The binder, a nanobody, covers a mostly helical surface of heat shock cognate 70 from Venturia, where nonpolar side chains lie among acidic and basic ones.

The target, possibly a single domain of the protein: MNRLPSGRINYLIRENEDYENEDGIEAERQQAKNRLEDYVHKLRDSIDDPAMNKKIGAGDKAKLYNQVVDVIAWLDGGSEMASSETYAKKKQELEDIAVPMIGRL

The starting binder: EVQLVESGGGLVQPGGSLRLSCAASGRTYRIGDVGWFRQAPGQEREFVALIRLFLITTDYSDSAKGRFTISRDNAKNTVYLQMNSLKPEDTGVYFCAARRVTSKTFGYWGQGTQVTVSS

Structure prediction before any mutation:
């Protein structure tokens, strides 16, 4: 019974590892995208809560509204190839504006 | 994408009431406005009511003011049109429509629900 040559075994292991890494990278990308989309949903709902809305000054509302619209436009305009890191950065940028105004969601 | 499904239409006598529902699914974070439009046979589709879903405001056609109320569910994916004091002139197919936050054009449409006001 012949064992596979060492080089062939290493090749198969390396190819399989590359394939698994790409699946993992894509999964992380989708999770990050989903977290951003979910945060946008929650943020819109929070701002429309009358009690919360009344606590936010007009200038802060405009800033938050514009940032949310910009993120939605980015999501609509071809962000599909963005990395998980890019989605996470977008979410963090939005949180940096929103959390001081309305708290963590 | 976004899908819209209307329900609540039916036959009602003049003076009666109906509540129409528009359930949205899919990427609903992108929806800016939801509107109701209606079309009677042989006539052009006409605007009835609009709700803006981010920083909520409402708008109504002249024929709807004072009789119809557009609102949304806090569960957030359903918009309602409460129609009171219905008249035969309100008869038609009622369509729910939505447009993106980034668009002025209503690009999403439901299949319509029939409202018939007749003695």
């Amino acid at each position: 019974m012949n064992r596979l040559p060492s080089g062939r075994i290493n090749y198969l292991i390396r190819e399989n590892e590359d394939y698994e890494n790409e699946d993992g990278i894509e999964a992380e990308r989708q999770q990050a995208k989903n977290r951003l989309e979910d945060y946008v949903h929650k943020l819109r709902d929070s701002i429309d809560d009358p009690a919360m809305n009344k606590k936010i000054g007009a200038g802060d509302k405009a800033k938050l509204y514009n940032q949310v619209v910009d993120v939605i436009a980015w999501l609509d305009g071809g962000s599909e190839m963005a990395s998980s890191e890019t989605y996470a950065k977008k979410k963090q940028e939005l949180e940096d504006i929103a959390v001081p105004m309305i708290g963590r969601l | 994408e976004v899908q819209l499904v209307e329900s609540g239409g039916g036959l009602v006598q003049p003076g009666g009431s109906l509540r129409l529902s528009c359930a949205a699914s899919g990427r609903t974070y992108r929806i800016g406005d939801v509107g109701w439009f209606r079309q009677a046979p042989g006539q052009e589709r006409e605007f009835v009511a609009l709700i803006r879903l981010f920083l909520i405001t409402t708008d109504y056609s002249d024929s709807a003011k004072g009789r119809f109320t557009i609102s949304r569910d806090n569960a957030k994916n359903t918009v309602y049109l409460q129609m009171n004091s219905l008249k035969p002139e309100d008869t038609g197919v009622y369509f729910c429509a939505a447009r993106r936050v980034t668009s002025k054009t209503f690009g999403y449409w439901g299949q319509g629900t029939q409202v018939t006001v007749s003695s």

All structures here, and all verdicts on whether binding rises, falls or holds, are computed rather than measured. Numbering runs sequentially along each chain, not by an antibody scheme.

Initially, CDR1 lies along the target's Glu37, His41 and Asp76, CDR2 meets its Asp48 and Tyr65, and CDR3 covers its Val69 and Ala73. Each variant is built on the template, the best design so far. Substituted residues are always the binder's, and the residues they touch are the target's.

Variant 1 combines p.Tyr29Thr and p.Phe54Leu. Tyr29 hydrogen-bonds to Glu37 and lies against His41, Ile72 and Leu75, while Phe54 rests on Arg44, Ile47, Tyr65 and Val68. For this pair, predicted binding to the target is far lower. No reliable complex emerges, perhaps because two well-seated rings are lost together.

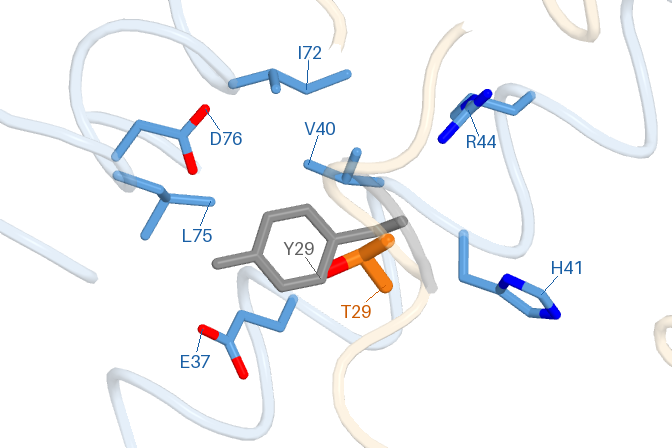
Binder p.Tyr29Thr near target Glu37, His41 and Ile72, with the old side chain gray, the new one orange and target residues blue. Throughout, dashed lines are the polar contacts of just the one model drawn; only those that persist from model to model count as bonds in the text.

Variant 2 carries p.Tyr29Ile, p.Arg30Asp and p.Gly32Pro, all in CDR1. Next to Tyr29, Arg30 forms a salt bridge with Asp76, and Gly32 grazes Arg44. The variant shows much poorer predicted binding. Its placement is uncertain, but an acid facing Asp76, a missing ring or a proline-stiffened loop could each hurt.

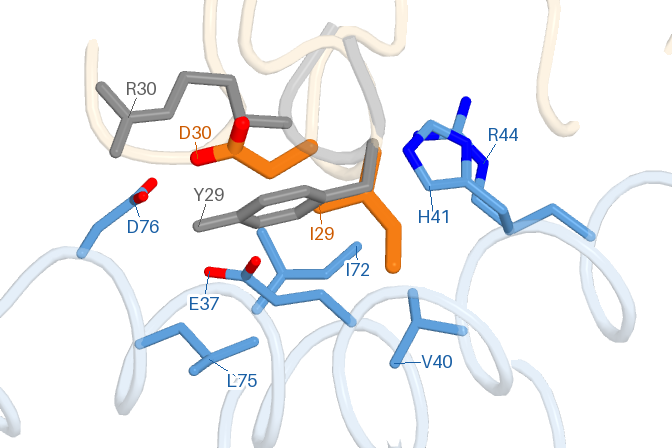
Here p.Tyr29Ile and p.Arg30Asp are laid onto the template's pose, near target His41 and Asp76.

Variant 3 makes p.Tyr29Trp, p.Phe54Ile and p.Leu55Phe. It changes both rings again, plus CDR2's Leu55, which touches Tyr65 and makes a backbone hydrogen bond to Asp48. Here is the call: predicted binding is up, and this becomes the template. Trp29 covers Glu37, Ile72, Leu75 and Asp76. Ile54 gives up Ile47, but Phe55 reaches it, along with Lys61, Leu64 and Tyr65. Broader aromatic coverage plausibly helps, though no substitution is tested alone.

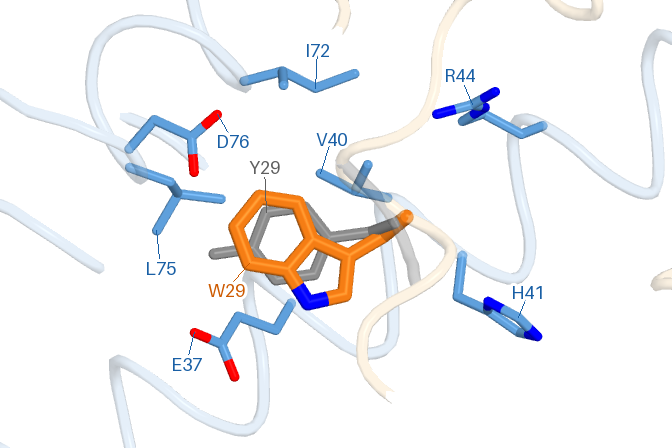
The p.Tyr29Trp site, with target Glu37, Ile72 and Leu75.

Variant 4 introduces p.Gly32Gln, p.Leu53Asp and p.Phe55Tyr. Gly32 and CDR2's Leu53 brush Arg44, Leu53 also skims Asp48, and Phe55 sits against Ile47 and Leu64. So altered, the binder has a far looser predicted grip. It finds no dependable position, possibly because the new acid repels Asp48 or the hydroxyl suits nonpolar neighbors poorly.

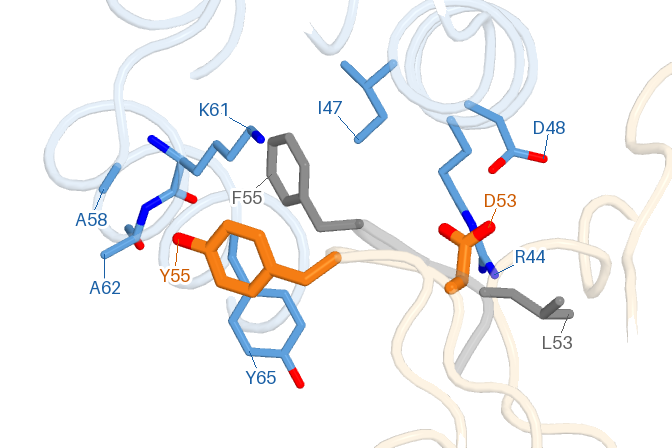
Here p.Phe55Tyr and p.Leu53Asp are laid onto the template's pose, near target Ile47, Asp48 and Tyr65.

Variant 5 pairs p.Leu53Glu with p.Arg100Tyr. Leu53 lies at the edge of Arg44 and Asp48, and CDR3's Arg100 only just reaches Asp76 in this template. If you make both substitutions, predicted binding goes down sharply. There is no trustworthy pose, but both make the binder more negative near target acids, a likely penalty.

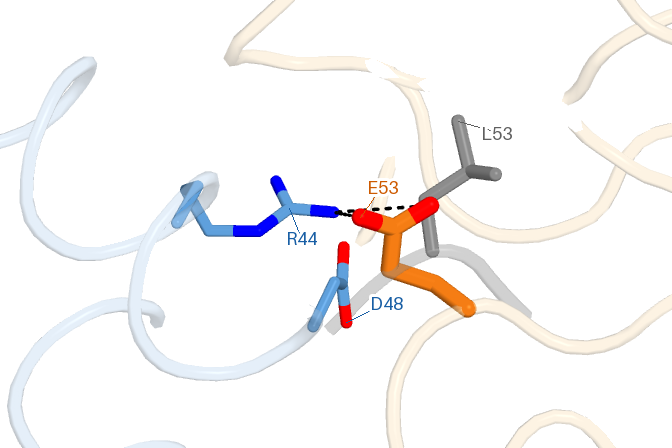
The p.Leu53Glu site, with target Arg44 and Asp48.

Variant 6 brings p.Gly32Arg, p.Val101Met and p.Thr102Val. Gly32 grazes Arg44, while in CDR3 Val101 touches Val69 and Ile72, and Thr102 touches Ala73. With these in place, the binder is predicted to outbind the template, and replaces it. Met101 extends to Ala73, Val102 stays on it, and Arg32 brushes Tyr65. The binder's Lys76 gains a salt bridge to Asp48 as its Arg72 loses one to Asp45. A greasier CDR3 may suit this nonpolar patch.

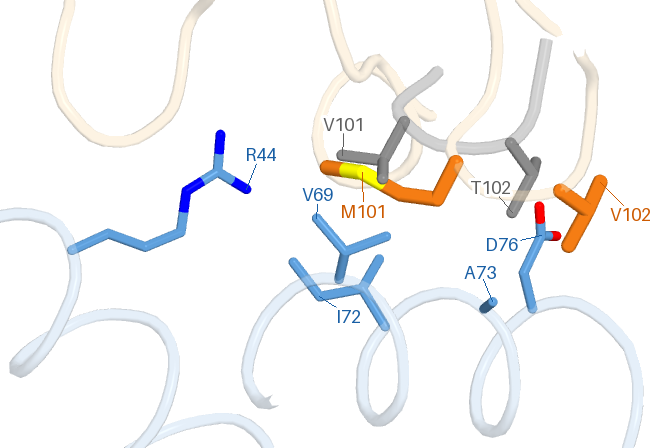
The p.Val101Met and p.Thr102Val sites, with target Val69, Ile72 and Ala73.

Variant 7 tries p.Val34Ile, p.Leu53Phe and p.Arg100Asn. Val34 makes no lasting contact, Leu53 is peripheral, and Arg100 now pairs with Asp76. For this set, predicted binding is about steady, so the template stays. The binder shifts: Trp29 gains Glu37, Val40 and His41, while Ile54 leaves Arg44 and position 100 loses its salt bridge. Gains and losses may cancel.

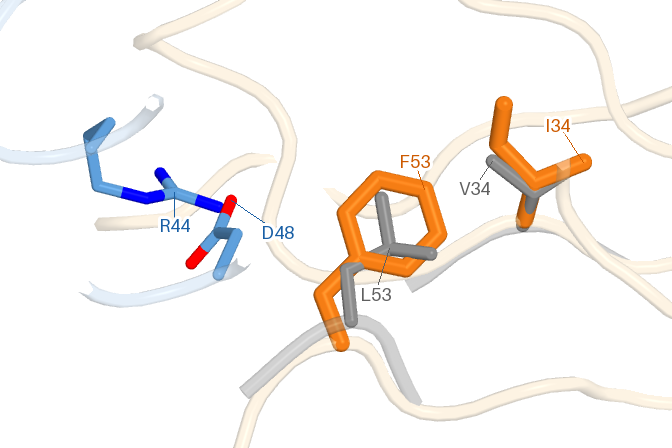
The p.Leu53Phe and p.Val34Ile sites, with target Arg44 and Asp48 and the old binder laid onto the new pose.

Variant 8 joins p.Leu53Phe to p.Ser103Thr and p.Thr105Arg, two CDR3 positions without stable target contact. It shows much poorer predicted binding. Phe53 settles on Arg44, but the binder's Lys76 loses salt bridges to Asp45 and Asp48, and Met101 leaves Ala73. These indirect losses may matter, since neither new CDR3 residue engages the target.

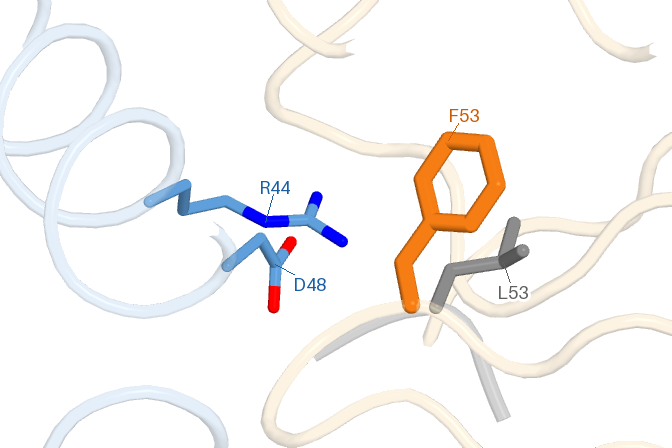
The p.Leu53Phe site, with target Arg44 and Asp48.

Variant 9 makes p.Arg30Asp, p.Phe55Val and p.Arg100Lys. Both arginines pair with Asp76, and Phe55 contacts a patch including Ile47, Leu64 and Tyr65. Here is the call: predicted binding is far down. No convincing complex forms; repulsion from Asp76 and a side chain too small for the patch are plausible causes.

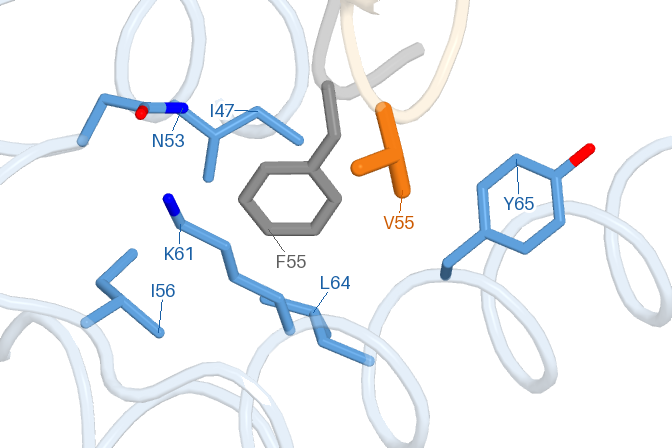
Here p.Phe55Val is laid onto the template's pose, near target Ile47, Leu64 and Tyr65.

Variant 10 alters the binder by p.Arg30Lys, p.Leu53Tyr and p.Phe55Tyr, at positions facing Asp76, Asp48 and Leu64, respectively. Its predicted grip is thereby greatly loosened. Without a reliable pose the cause is unclear, but keeping the charge at 30 and a ring at 55 is not enough here.

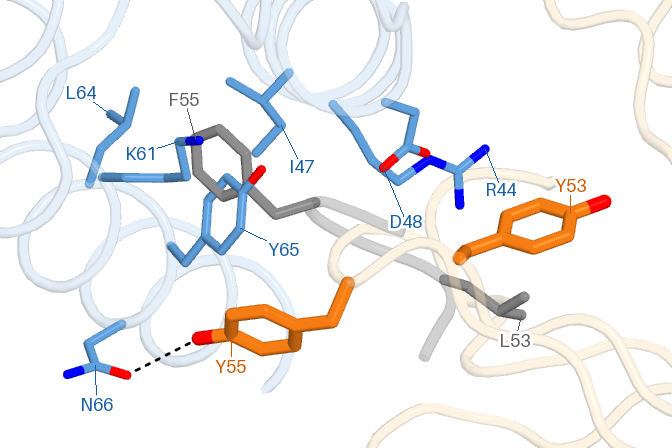
The p.Phe55Tyr and p.Leu53Tyr sites, with target Asp48, Leu64 and Tyr65.

Variant 11 carries p.Arg27Tyr, p.Arg52Thr and p.Ile54Lys. CDR1's Arg27 has no regular partner, Arg52 leans on Tyr65, and Ile54 touches Arg44, Tyr65 and Val68. If you make these substitutions, predicted binding goes down steeply. The binder cannot be placed with confidence. Lysine may be unwelcome between the target's positive Arg44 and nonpolar Val68.

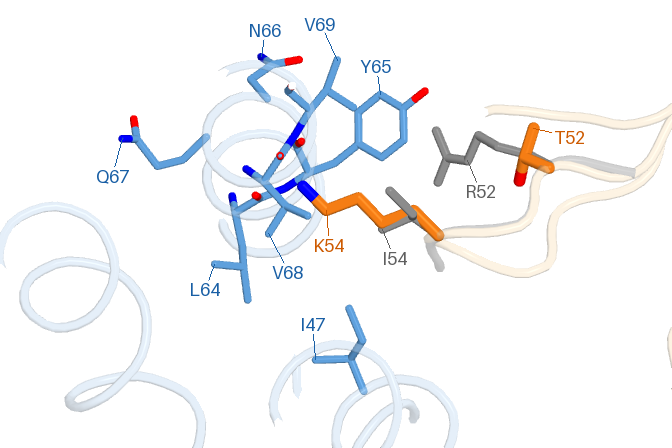
Here p.Ile54Lys and p.Arg52Thr are laid onto the template's pose, near target Tyr65 and Val68.

Variant 12 combines p.Arg27Asn, p.Leu53Phe and p.Ser103Thr. Of the old residues, only Leu53 keeps even light contact, with Arg44 and Asp48. With these in place, the binder is expected to outbind the template, and is carried forward. It shifts as in variant 7, with Trp29 gaining Glu37, Val40 and His41, and Phe53 also skimming Asn53 and Tyr65. Phe53 has now accompanied three different outcomes, so its companions seem to matter. Removing Arg27, initially near the target's like-charged Lys33, might help, but the contacts do not settle this.

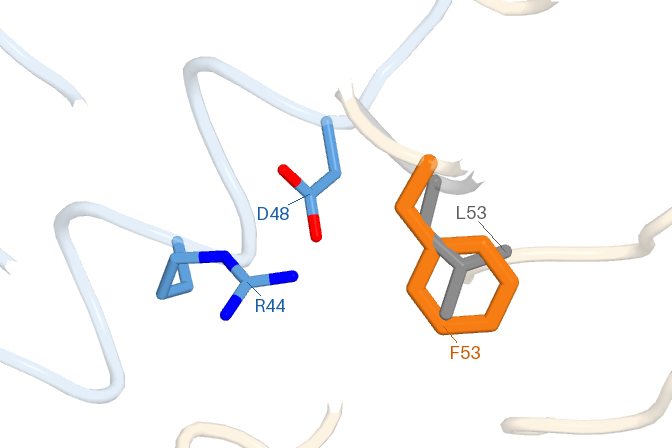
The p.Leu53Phe site, with target Arg44 and Asp48 and the old binder laid onto the new pose.

Variant 13 introduces p.Trp29Tyr, p.Ile56Gly and p.Met101Ile. Trp29 spans Glu37, Val40, His41, Arg44, Ile72 and Leu75. The binder's Ile56 touches Pro50 and Asn53, and Met101 touches Val68 and Ile72. For this trio, predicted binding is lower. Tyr29 retains only His41 and Ile72, and Gly56 loses contact, which probably outweighs Ile101 reaching Tyr65 and Val69.

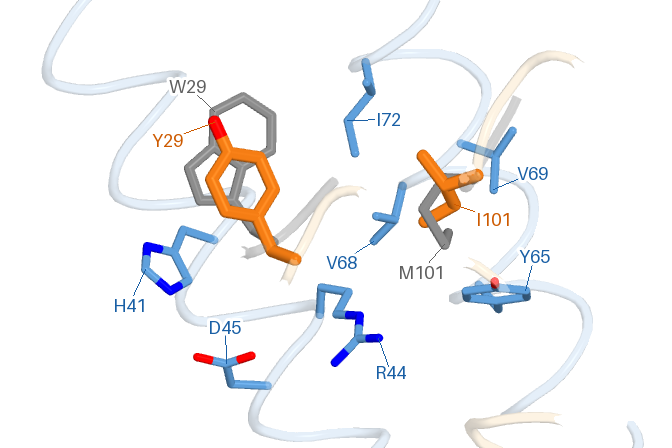
The p.Trp29Tyr and p.Met101Ile sites, with target His41, Val69 and Ile72.

Variant 14 pairs p.Ile54Phe with p.Met101Ile. Ile54 now rests only on Tyr65, and Met101 on Val68 and Ile72. The variant shows better predicted binding and becomes the template. Phe54 lies among Arg44, Ile47, Lys61, Leu64 and Tyr65, with backbone hydrogen bonds to Asp48 and Asn53. Ile101 covers Tyr65, Val69 and Ile72, and the binder's Arg52 hydrogen-bonds to Tyr65. Together, the substitutions seem to enclose that tyrosine more fully.

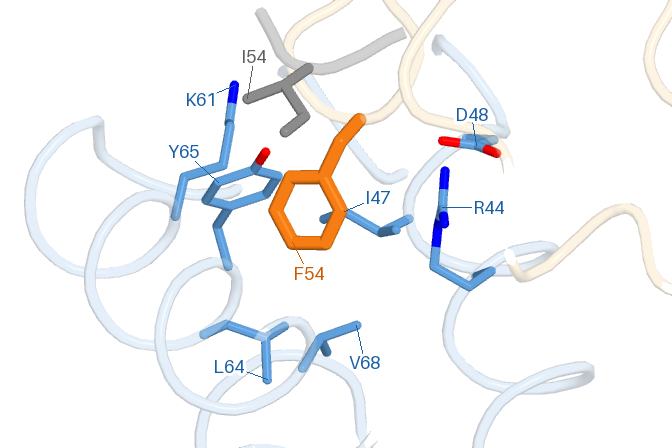
The p.Ile54Phe site, with target Ile47, Leu64 and Tyr65.

Variant 15 makes p.Phe54Ile and p.Ile101Met, at the two positions just described, plus p.Thr105Arg, outside the contact area. Here is the call: predicted binding is far down, with no dependable pose. This is simply variant 12 plus Arg105, so the arginine is implicated, though contacts do not explain how.

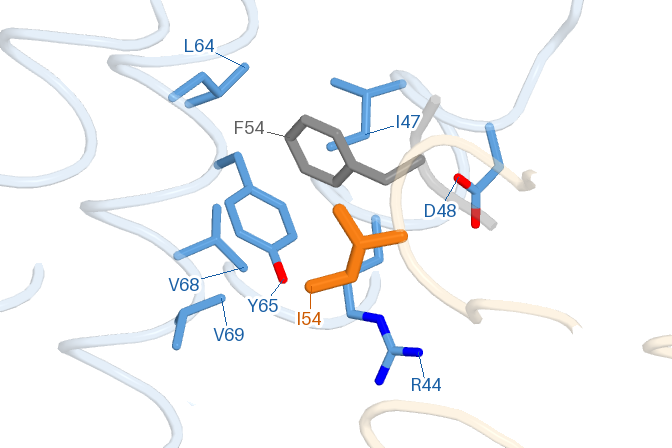
The p.Phe54Ile site, with target Ile47, Leu64 and Tyr65.

Variant 16 alters the binder by p.Val34Ile, p.Phe54Ile and p.Thr105Arg. Of these, only Phe54 engages the target, around Ile47 and Tyr65. The predicted grip is greatly loosened. Ile54 keeps Arg44 and Tyr65 but misses Ile47, Lys61 and Leu64, and the binder's Arg52 loses its hydrogen bond. Thinner packing and Arg105 may both contribute.

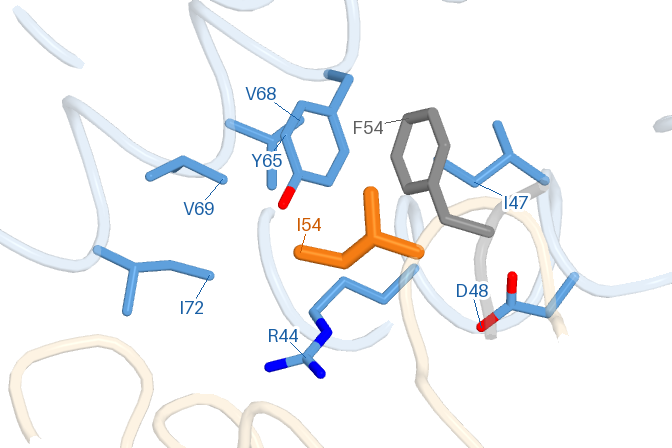
The p.Phe54Ile site, with target Arg44, Asp48 and Tyr65.

Variant 17 carries p.Ile31Val, p.Phe54Leu and p.Phe55Trp. Ile31 makes a backbone hydrogen bond to Arg44, and both phenylalanines contact Lys61 and Tyr65. If you make these substitutions, predicted binding falls a long way. Val31 loses contact and Leu54 lies against only Ile47 and Tyr65. Trp55 adds Ala62, apparently too little to compensate.

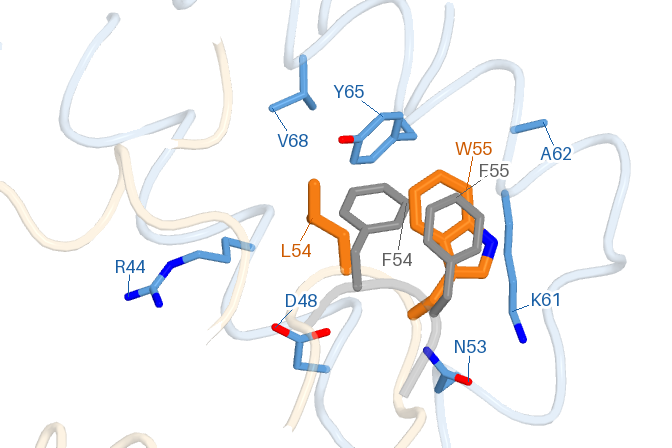
The p.Phe54Leu and p.Phe55Trp sites, with target Lys61, Ala62 and Tyr65.

The best design overall is variant 14: EVQLVESGGGLVQPGGSLRLSCAASGNTWRIRDVGWFRQAPGQEREFVALIRFFFITTDYSDSAKGRFTISRDNAKNTVYLQMNSLKPEDTGVYFCAARRIVTKTFGYWGQGTQVTVSS

It is predicted to bind far better than the start, with a confidently modelled interface. It carries p.Arg27Asn, p.Tyr29Trp, p.Gly32Arg, p.Leu53Phe, p.Leu55Phe, p.Val101Ile, p.Thr102Val and p.Ser103Thr, while position 54 has returned to phenylalanine.

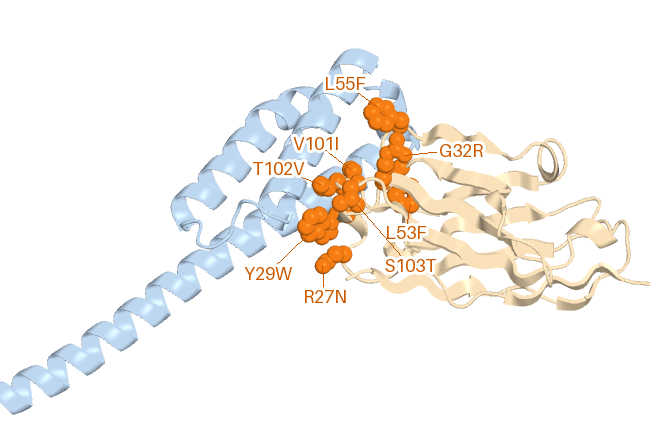
The final complex, with the target pale blue, the binder pale orange and side chains that differ from the start as orange spheres.

Against this target, the predictions favor broad nonpolar contact from all three loops. In CDR1, that means tryptophan at 29, against the target's Val40, His41, Ile72 and Leu75. In CDR2, it means phenylalanines at 54 and 55 around Tyr65, with isoleucine at 56 beside Pro50. In CDR3, it means aliphatic side chains at 101 and 102, over Val69, Ile72 and Ala73. Polar contacts frame this core: the binder's Arg30, Arg52 and framework Arg72 meet the target's Asp76, Tyr65 and Asp48, respectively.

The predictions disfavor acids at binder positions 30 and 53, small side chains at 29, leucine or lysine at 54, tyrosine, valine or tryptophan at 55, and arginine at 105. Because the substitutions come in groups, these are leads rather than rules for single residues.